Researcher: The target is a lipocalin-like domain-containing protein from the FCB group.

Target sequence: MKKFLLLALIVLGITYSNAQSLSVNEVFDVLTKWEGQWKNSAVFEESVWIRESVKTRGRTSSSLILSNNYLEININNGDNTSKHIICYDQNSKKFNRWEFKNDGANTFWIGEWNKKDKTMTWDFIDFSGNGIVGQIIESIASEEVINSEIIMKDKDGNTLLKINSTKIKI

Starting nanobody, numbered sequentially: QLQLVESGGGLVQAGGSMRLSCAASGSFGSSLMGWHRQAPGKQRELVAAIFYDKTSVDDSVKGRFTISRDNTKNTVYLQMNSLKVEDTAVYYCARLVFYDYGFDLYWGQGTQVTVSS

Predicted structure:
Amino acid sequence: MKKFLLLALIVLGITYSNAQSLSVNEVFDVLTKWEGQWKNSAVFEESVWIRESVKTRGRTSSSLILSNNYLEININNGDNTSKHIICYDQNSKKFNRWEFKNDGANTFWIGEWNKKDKTMTWDFIDFSGNGIVGQIIESIASEEVINSEIIMKDKDGNTLLKINSTKIKI
Amino acid sequence: QLQLVESGGGLVQAGGSMRLSCAASGSFGSSLMGWHRQAPGKQRELVAAIFYDKTSVDDSVKGRFTISRDNTKNTVYLQMNSLKVEDTAVYYCARLVFYDYGFDLYWGQGTQVTVSS
Repeated sequence: MKKFLLLALIVLGITYSNAQSLSVNEVFDVLTKWEGQWKNSAVFEESVWIRESVKTRGRTSSSLILSNNYLEININNGDNTSKHIICYDQNSKKFNRWEFKNDGANTFWIGEWNKKDKTMTWDFIDFSGNGIVGQIIESIASEEVINSEIIMKDKDGNTLLKINSTKIKI
Repeated sequence: QLQLVESGGGLVQAGGSMRLSCAASGSFGSSLMGWHRQAPGKQRELVAAIFYDKTSVDDSVKGRFTISRDNTKNTVYLQMNSLKVEDTAVYYCARLVFYDYGFDLYWGQGTQVTVSS
């Protein structure tokens, strides 16, 4: 069994349709978990790119829009602001996430919900072609607490960056 | 779109000094900025990084290279002193922006540094 081949297929956005289809009500239940106003805090752990731990803070505002078919997220962490749009894609059976940033950049993520673990896993595609892999794991700890782990790795699997984040509902 | 433009490279004799600049086309705010290099036949490696008021440098250049930033000019600098032939590489500026739900990684086009003996 070649673990690296499986990881490469996932990183390239080639998906096996192993995800279970979600009903309209199930999608709504998932998306509403992020709804509301949140205080964010993050700890950037030591890694290849960051030699000393760094802490940051921000605010997140999320609401359902367009007849509850999309979750709109607005994030403000000081100098950096972004808008995110999330929906469920019935064909891929995955969540789509578009990010639009105040520097004009945009990114796209594919998400998979795990009902038993109450986690959303977002996978990033590195359009730069440098083989960078990004993953975000969001865990619903309670109605008022969401924990996130962000991991960035190089093409050889070395951890370049690790960030732990917590959102607390206001 | 945000652009990163490196400058200041060229030919220098061993023991010399050189300063590289990386100018951003817009504010880089509180993002992580770094310098990477790629020598012929080798993988690209991180040389130095700056995030808020924290700096780090690779052990191979500690004491010789210094990274700094000027937020009013949207520019990051790499001061390279006591240059050695093994410092010969293409040097790339990198910007990493983090959000709760993602990150952006930007690369410059690179500037050649050649250290002659």

Modeller: Every structure and outcome here is predicted, and none comes from a binding measurement.

Researcher: What does Leu105 to Met, in the binder's CDR3, do?

Modeller: Predicted binding stays about the same. Both hydrophobic side chains rest against target Trp49, so methionine probably does the same job. The parent sequence keeps leucine.

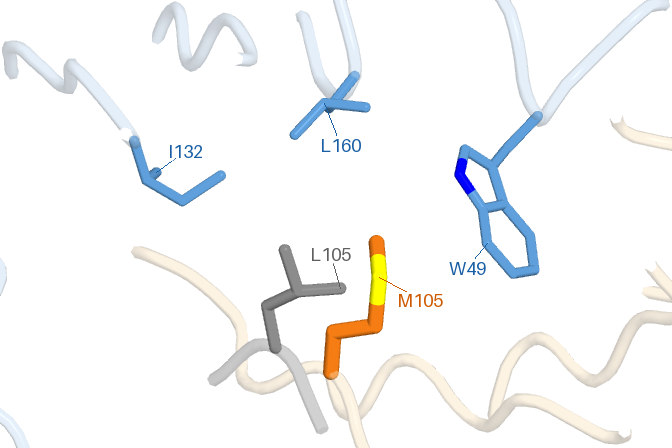
Leu105 to Met near target Trp49 and Ile132, with the old side chain gray, the new one orange and target residues blue. These views use one predicted model apiece and draw its polar contacts as dashes; only those that persist from model to model count as bonds in the text.

Researcher: And Asp100 to Ser with Leu105 to Ile, both in CDR3?

Modeller: This candidate is a poorer predicted binder. In the parent sequence, Asp100 hydrogen-bonds to target Asn40 and Leu105 meets target Trp49. The candidate cannot be placed reliably, so its contacts are unknown and neither replacement can be singled out.

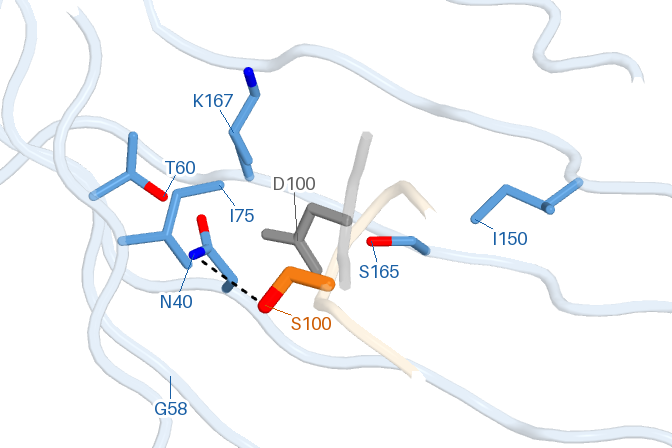
Asp100 to Ser, with target Asn40, Thr60 and Lys167.

Researcher: What about Tyr52 to Arg in CDR2?

Modeller: It makes little difference in silico and is not kept. Tyrosine lies against target Val54 and Thr56, whereas arginine only grazes that strand. The ring therefore seems dispensable.

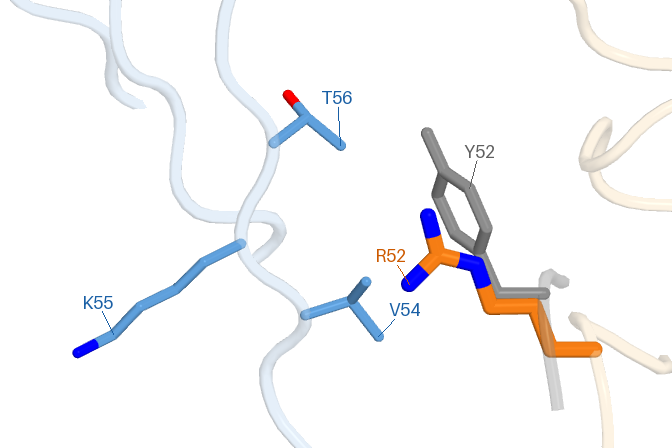
Tyr52 to Arg beside target Val54, Lys55 and Thr56.

Researcher: How does Ser56 to Thr, also in CDR2, fare?

Modeller: It comes out level with the parent sequence, which stays. Threonine keeps the contact with target Arg51 and adds a hydrogen bond to its backbone, without evident benefit.

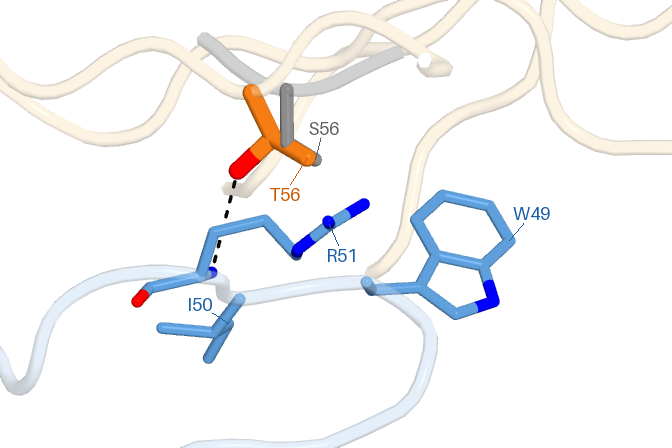
Ser56 to Thr beside target Trp49, Ile50 and Arg51.

Researcher: Does Leu105 to Tyr change anything?

Modeller: Predicted binding is much the same, so leucine remains. Tyrosine exchanges target Trp49 for Ile132 and Met152, perhaps an even trade of hydrophobic contacts.

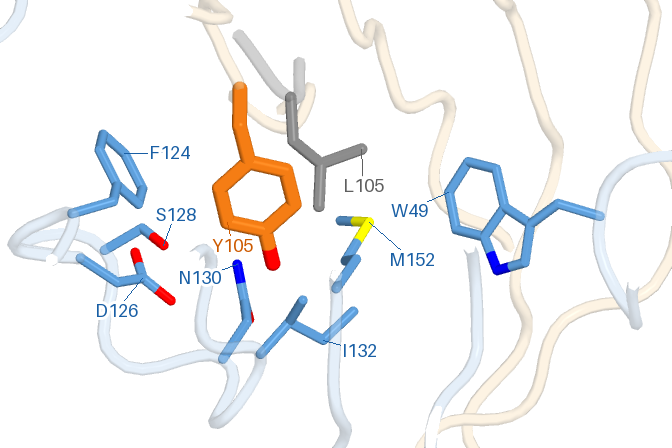
Leu105 to Tyr among target Trp49, Ile132 and Met152.

Researcher: What of Gly29 to Arg in CDR1 with Gly102 to Asn in CDR3?

Modeller: The pair is about neutral and is not adopted. Binder position 29 only brushes target Asp79 either way. Asn102 loses glycine's backbone hydrogen bond to target Glu99, while binder Asp100 gains a salt bridge to target Lys167, which may compensate.

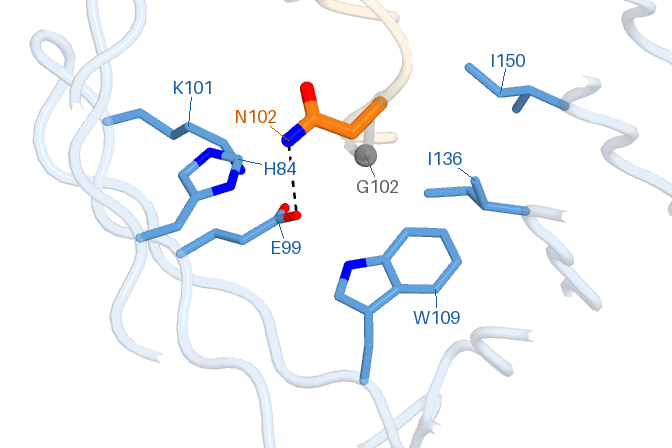
Gly102 to Asn near target Glu99 and Lys101.

Researcher: And Gly102 to Leu with Leu105 to Asp?

Modeller: This roughly ties with the parent sequence, though the binder sits differently. Leu102 skims target Asn130 where glycine bonded to Glu99, and Asp105 leaves target Trp49 without finding a stable partner. These contacts do not explain the tie, and neither replacement is kept.

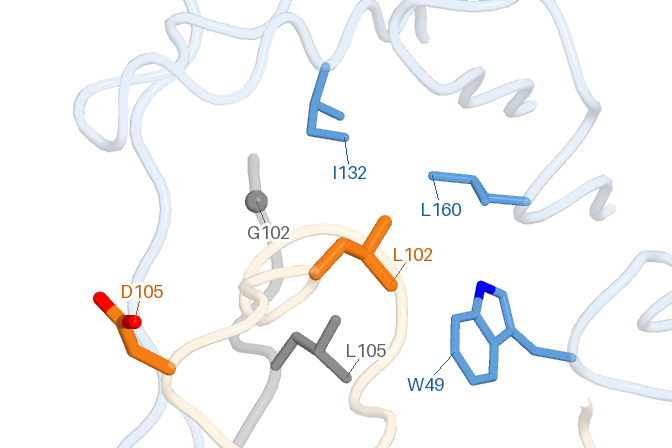
Gly102 to Leu and Leu105 to Asp, with the old binder overlaid on the new pose, and target Trp49, Ile132 and Leu160.

Researcher: What happens with Tyr101 to Gly in CDR3?

Modeller: It is a far better predicted binder and becomes the parent sequence. Tyrosine lies against target Ile75, His84 and Arg97 and hydrogen-bonds to Glu138 and Lys167. Glycine offers just a backbone hydrogen bond to Arg97. Elsewhere, binder Ser30 and Arg44 gain hydrogen bonds to target Asp79 and Asn130, respectively. Removing the ring may relieve crowding or let the loop bend more easily: a side chain with many contacts can still be a burden.

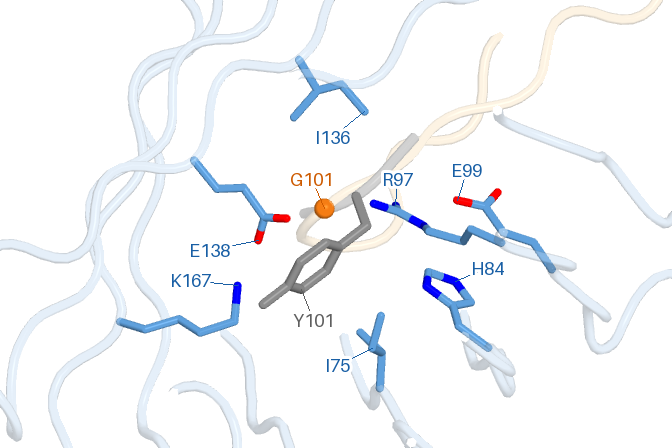
Tyr101 to Gly among target His84, Arg97, Glu138 and Lys167.

Researcher: With Gly101 in place, what does Tyr99 to Phe in CDR3 do?

Modeller: It underperforms badly in silico. The ring still meets target Asn80, Thr81 and Ser82 but no longer Lys101, and binder Arg44 loses its hold on target Asn130. Only a hydroxyl is removed, so that group probably suits this polar patch, although the contacts hardly explain so large a drop.

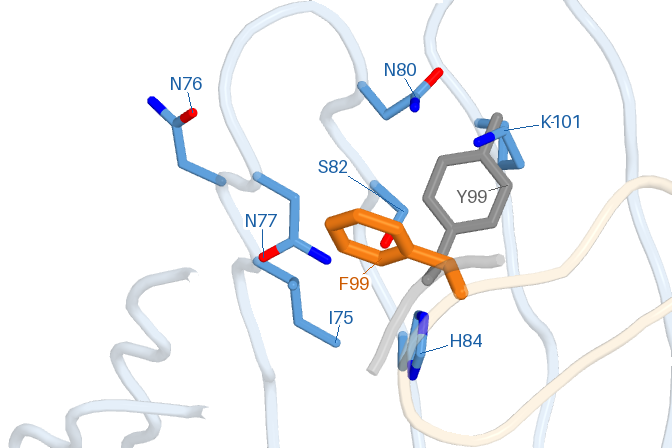
Tyr99 to Phe near target Asn80, Ser82 and Lys101.

Researcher: How about Phe98 to Ser together with Tyr99 to Ser?

Modeller: That gives a poorer predicted binder. Phe98 sits among hydrophobic target residues Ala42, Phe44, Ile150 and Ile163, while Tyr99 covers target Asn80 through Ser82. The serines make only glancing contact, and the binder shifts. They are probably too small to fill the space, though their separate effects are unknown.

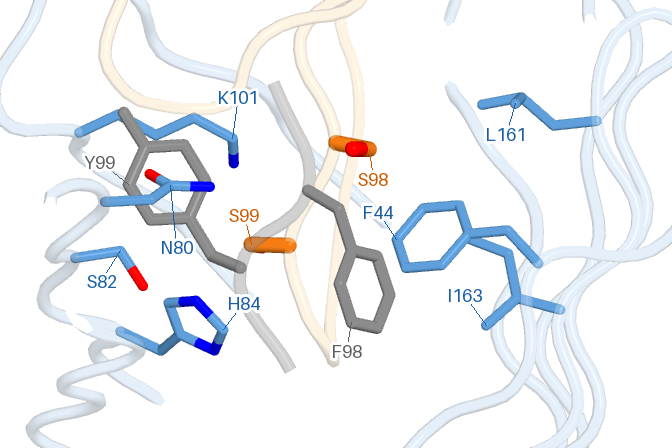
Phe98 to Ser and Tyr99 to Ser, with target Phe44, Asn80, Ser82 and Ile163.

Researcher: What comes of Lys54 to Arg in CDR2 with Leu105 to Lys?

Modeller: The candidate falls far below the parent sequence in silico. Lys54 forms a salt bridge with target Glu52, and Leu105 nestles against target Trp49 and Ile132. No dependable arrangement emerges after the replacements. Arginine preserves the charge, whereas Lys105 brings one to a hydrophobic surface, but blaming it is speculative, since an earlier candidate tolerates Asp105.

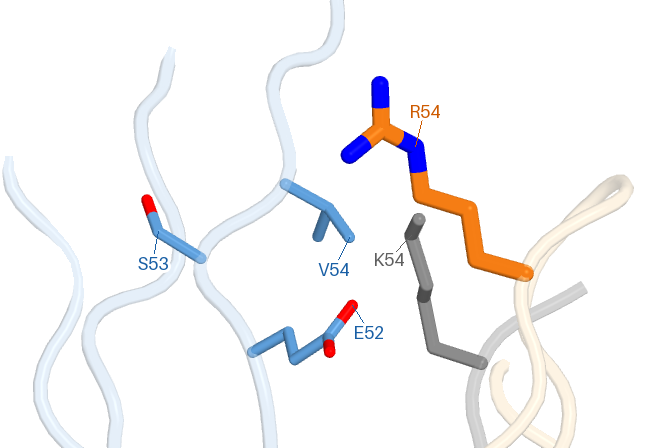
Lys54 to Arg beside target Glu52, Ser53 and Val54.

Researcher: And Phe51 to Ile in CDR2?

Modeller: It is a much poorer predicted binder. Phenylalanine spans target Phe44, Ile50 and Val54, while isoleucine retains only Val54. Hydrophobicity alone seems insufficient without the ring's reach and flat face.

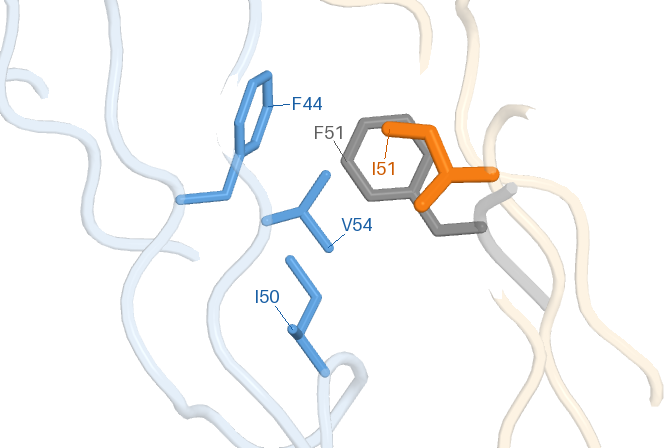
Phe51 to Ile with target Phe44, Ile50 and Val54.

Researcher: What about Ser56 to Thr combined with Gly102 to Thr?

Modeller: This candidate outperforms the parent sequence in silico, and both replacements carry forward. Thr56 keeps serine's hydrogen bonds to the backbone of target Trp49 and Arg51 and adds packing against Trp49. Where Gly102 has only faint contacts, Thr102 fits against target Arg97, Glu99 and Ile136 and hydrogen-bonds to Glu99. Its hydroxyl and methyl groups plausibly suit this mixed surface. Thr56 alone is neutral on the starting sequence, which points toward Thr102, but the background differs and the gain may need both.

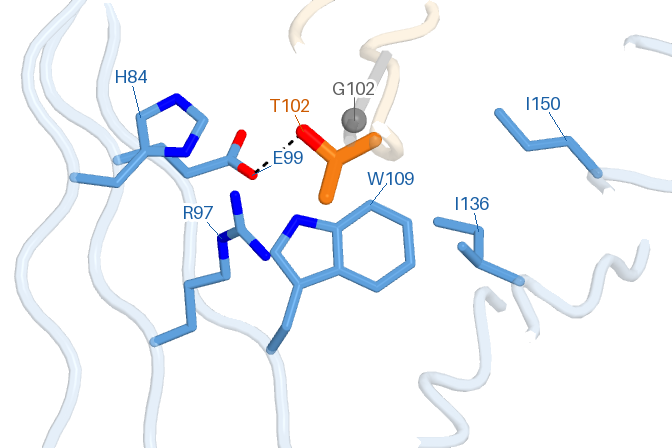
Gly102 to Thr among target Arg97, Glu99 and Ile136.

Researcher: How do Val57 to Asp in CDR2 and Gly101 to Trp fare together?

Modeller: They underperform by a wide margin in silico. Binder position 57 keeps its backbone hydrogen bond to target Arg51. Trp101 presses against target Arg97, Ile136 and Glu138, where glycine scarcely touches the surface. Bulk may be costly here, as it seems to be with tyrosine, but the new charge at 57 could also contribute.

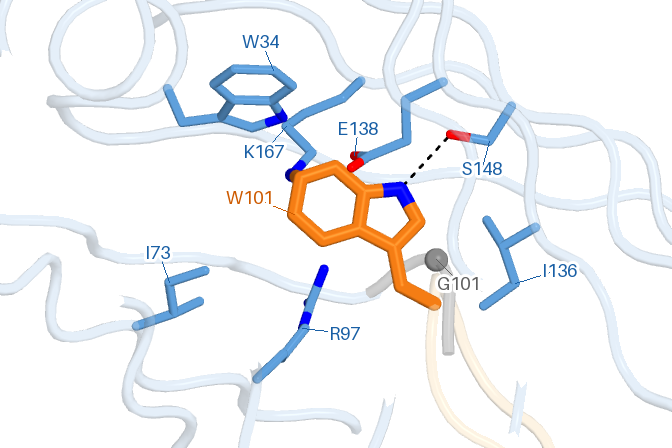
Gly101 to Trp near target Arg97, Ile136 and Glu138.

Researcher: What does Phe103 to Gly in CDR3 do?

Modeller: The result is a far poorer predicted binder. The ring sits among target Trp109, Phe124, Ile136, Ile150 and Met152, and glycine hardly reaches this cluster. The replacement probably leaves a hydrophobic hollow unfilled.

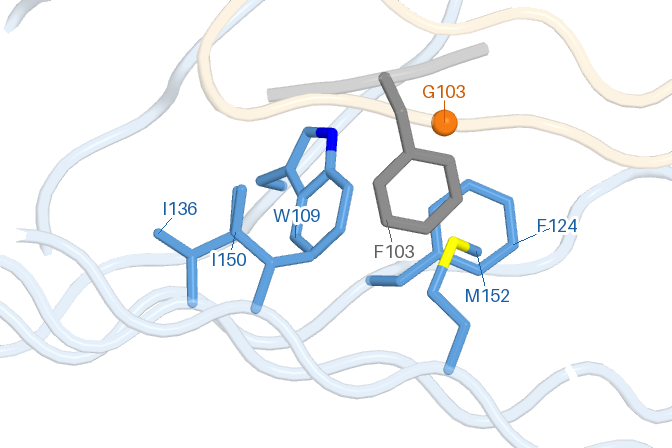
Phe103 to Gly among target Trp109, Phe124, Ile136, Ile150 and Met152.

Researcher: Which design is best overall?

Modeller: The one carrying Ser56 to Thr, Tyr101 to Gly and Gly102 to Thr. It is a far better predicted binder than the start, with a confidently modelled interface.

Final sequence: QLQLVESGGGLVQAGGSMRLSCAASGSFGSSLMGWHRQAPGKQRELVAAIFYDKTTVDDSVKGRFTISRDNTKNTVYLQMNSLKVEDTAVYYCARLVFYDGTFDLYWGQGTQVTVSS

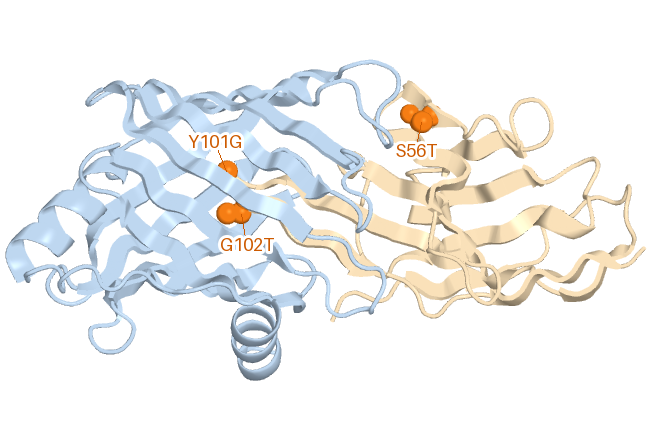
The final complex, with the target pale blue, the binder pale orange and side chains that differ from the start as orange spheres.

Researcher: What does this target want from a binder?

Modeller: The predictions favor aromatic rings on its hydrophobic patches: binder Phe51 against target Phe44, Ile50 and Val54, and binder Phe103 in the cluster around target Trp109 and Phe124. They favor tyrosine, hydroxyl included, at binder position 99. Binder Phe98 probably matters too, though it is never changed alone.

Within CDR3, glycine is preferred at 101, and threonine at 102 beside target Glu99 does well in company with binder Thr56. Around this core, binder Lys54, Arg95, Asp100 and Asp104 form modelled salt bridges with target Glu52, Asp103, Lys167 and Lys101, respectively, although their individual worth is untested. Binder position 52 tolerates arginine, and 105 accepts methionine or tyrosine, without gain.

The predictions argue against bulky rings at binder position 101, against shrinking the side chains at 51, 99 or 103, and against pairing Ser100 with Ile105 or Arg54 with Lys105.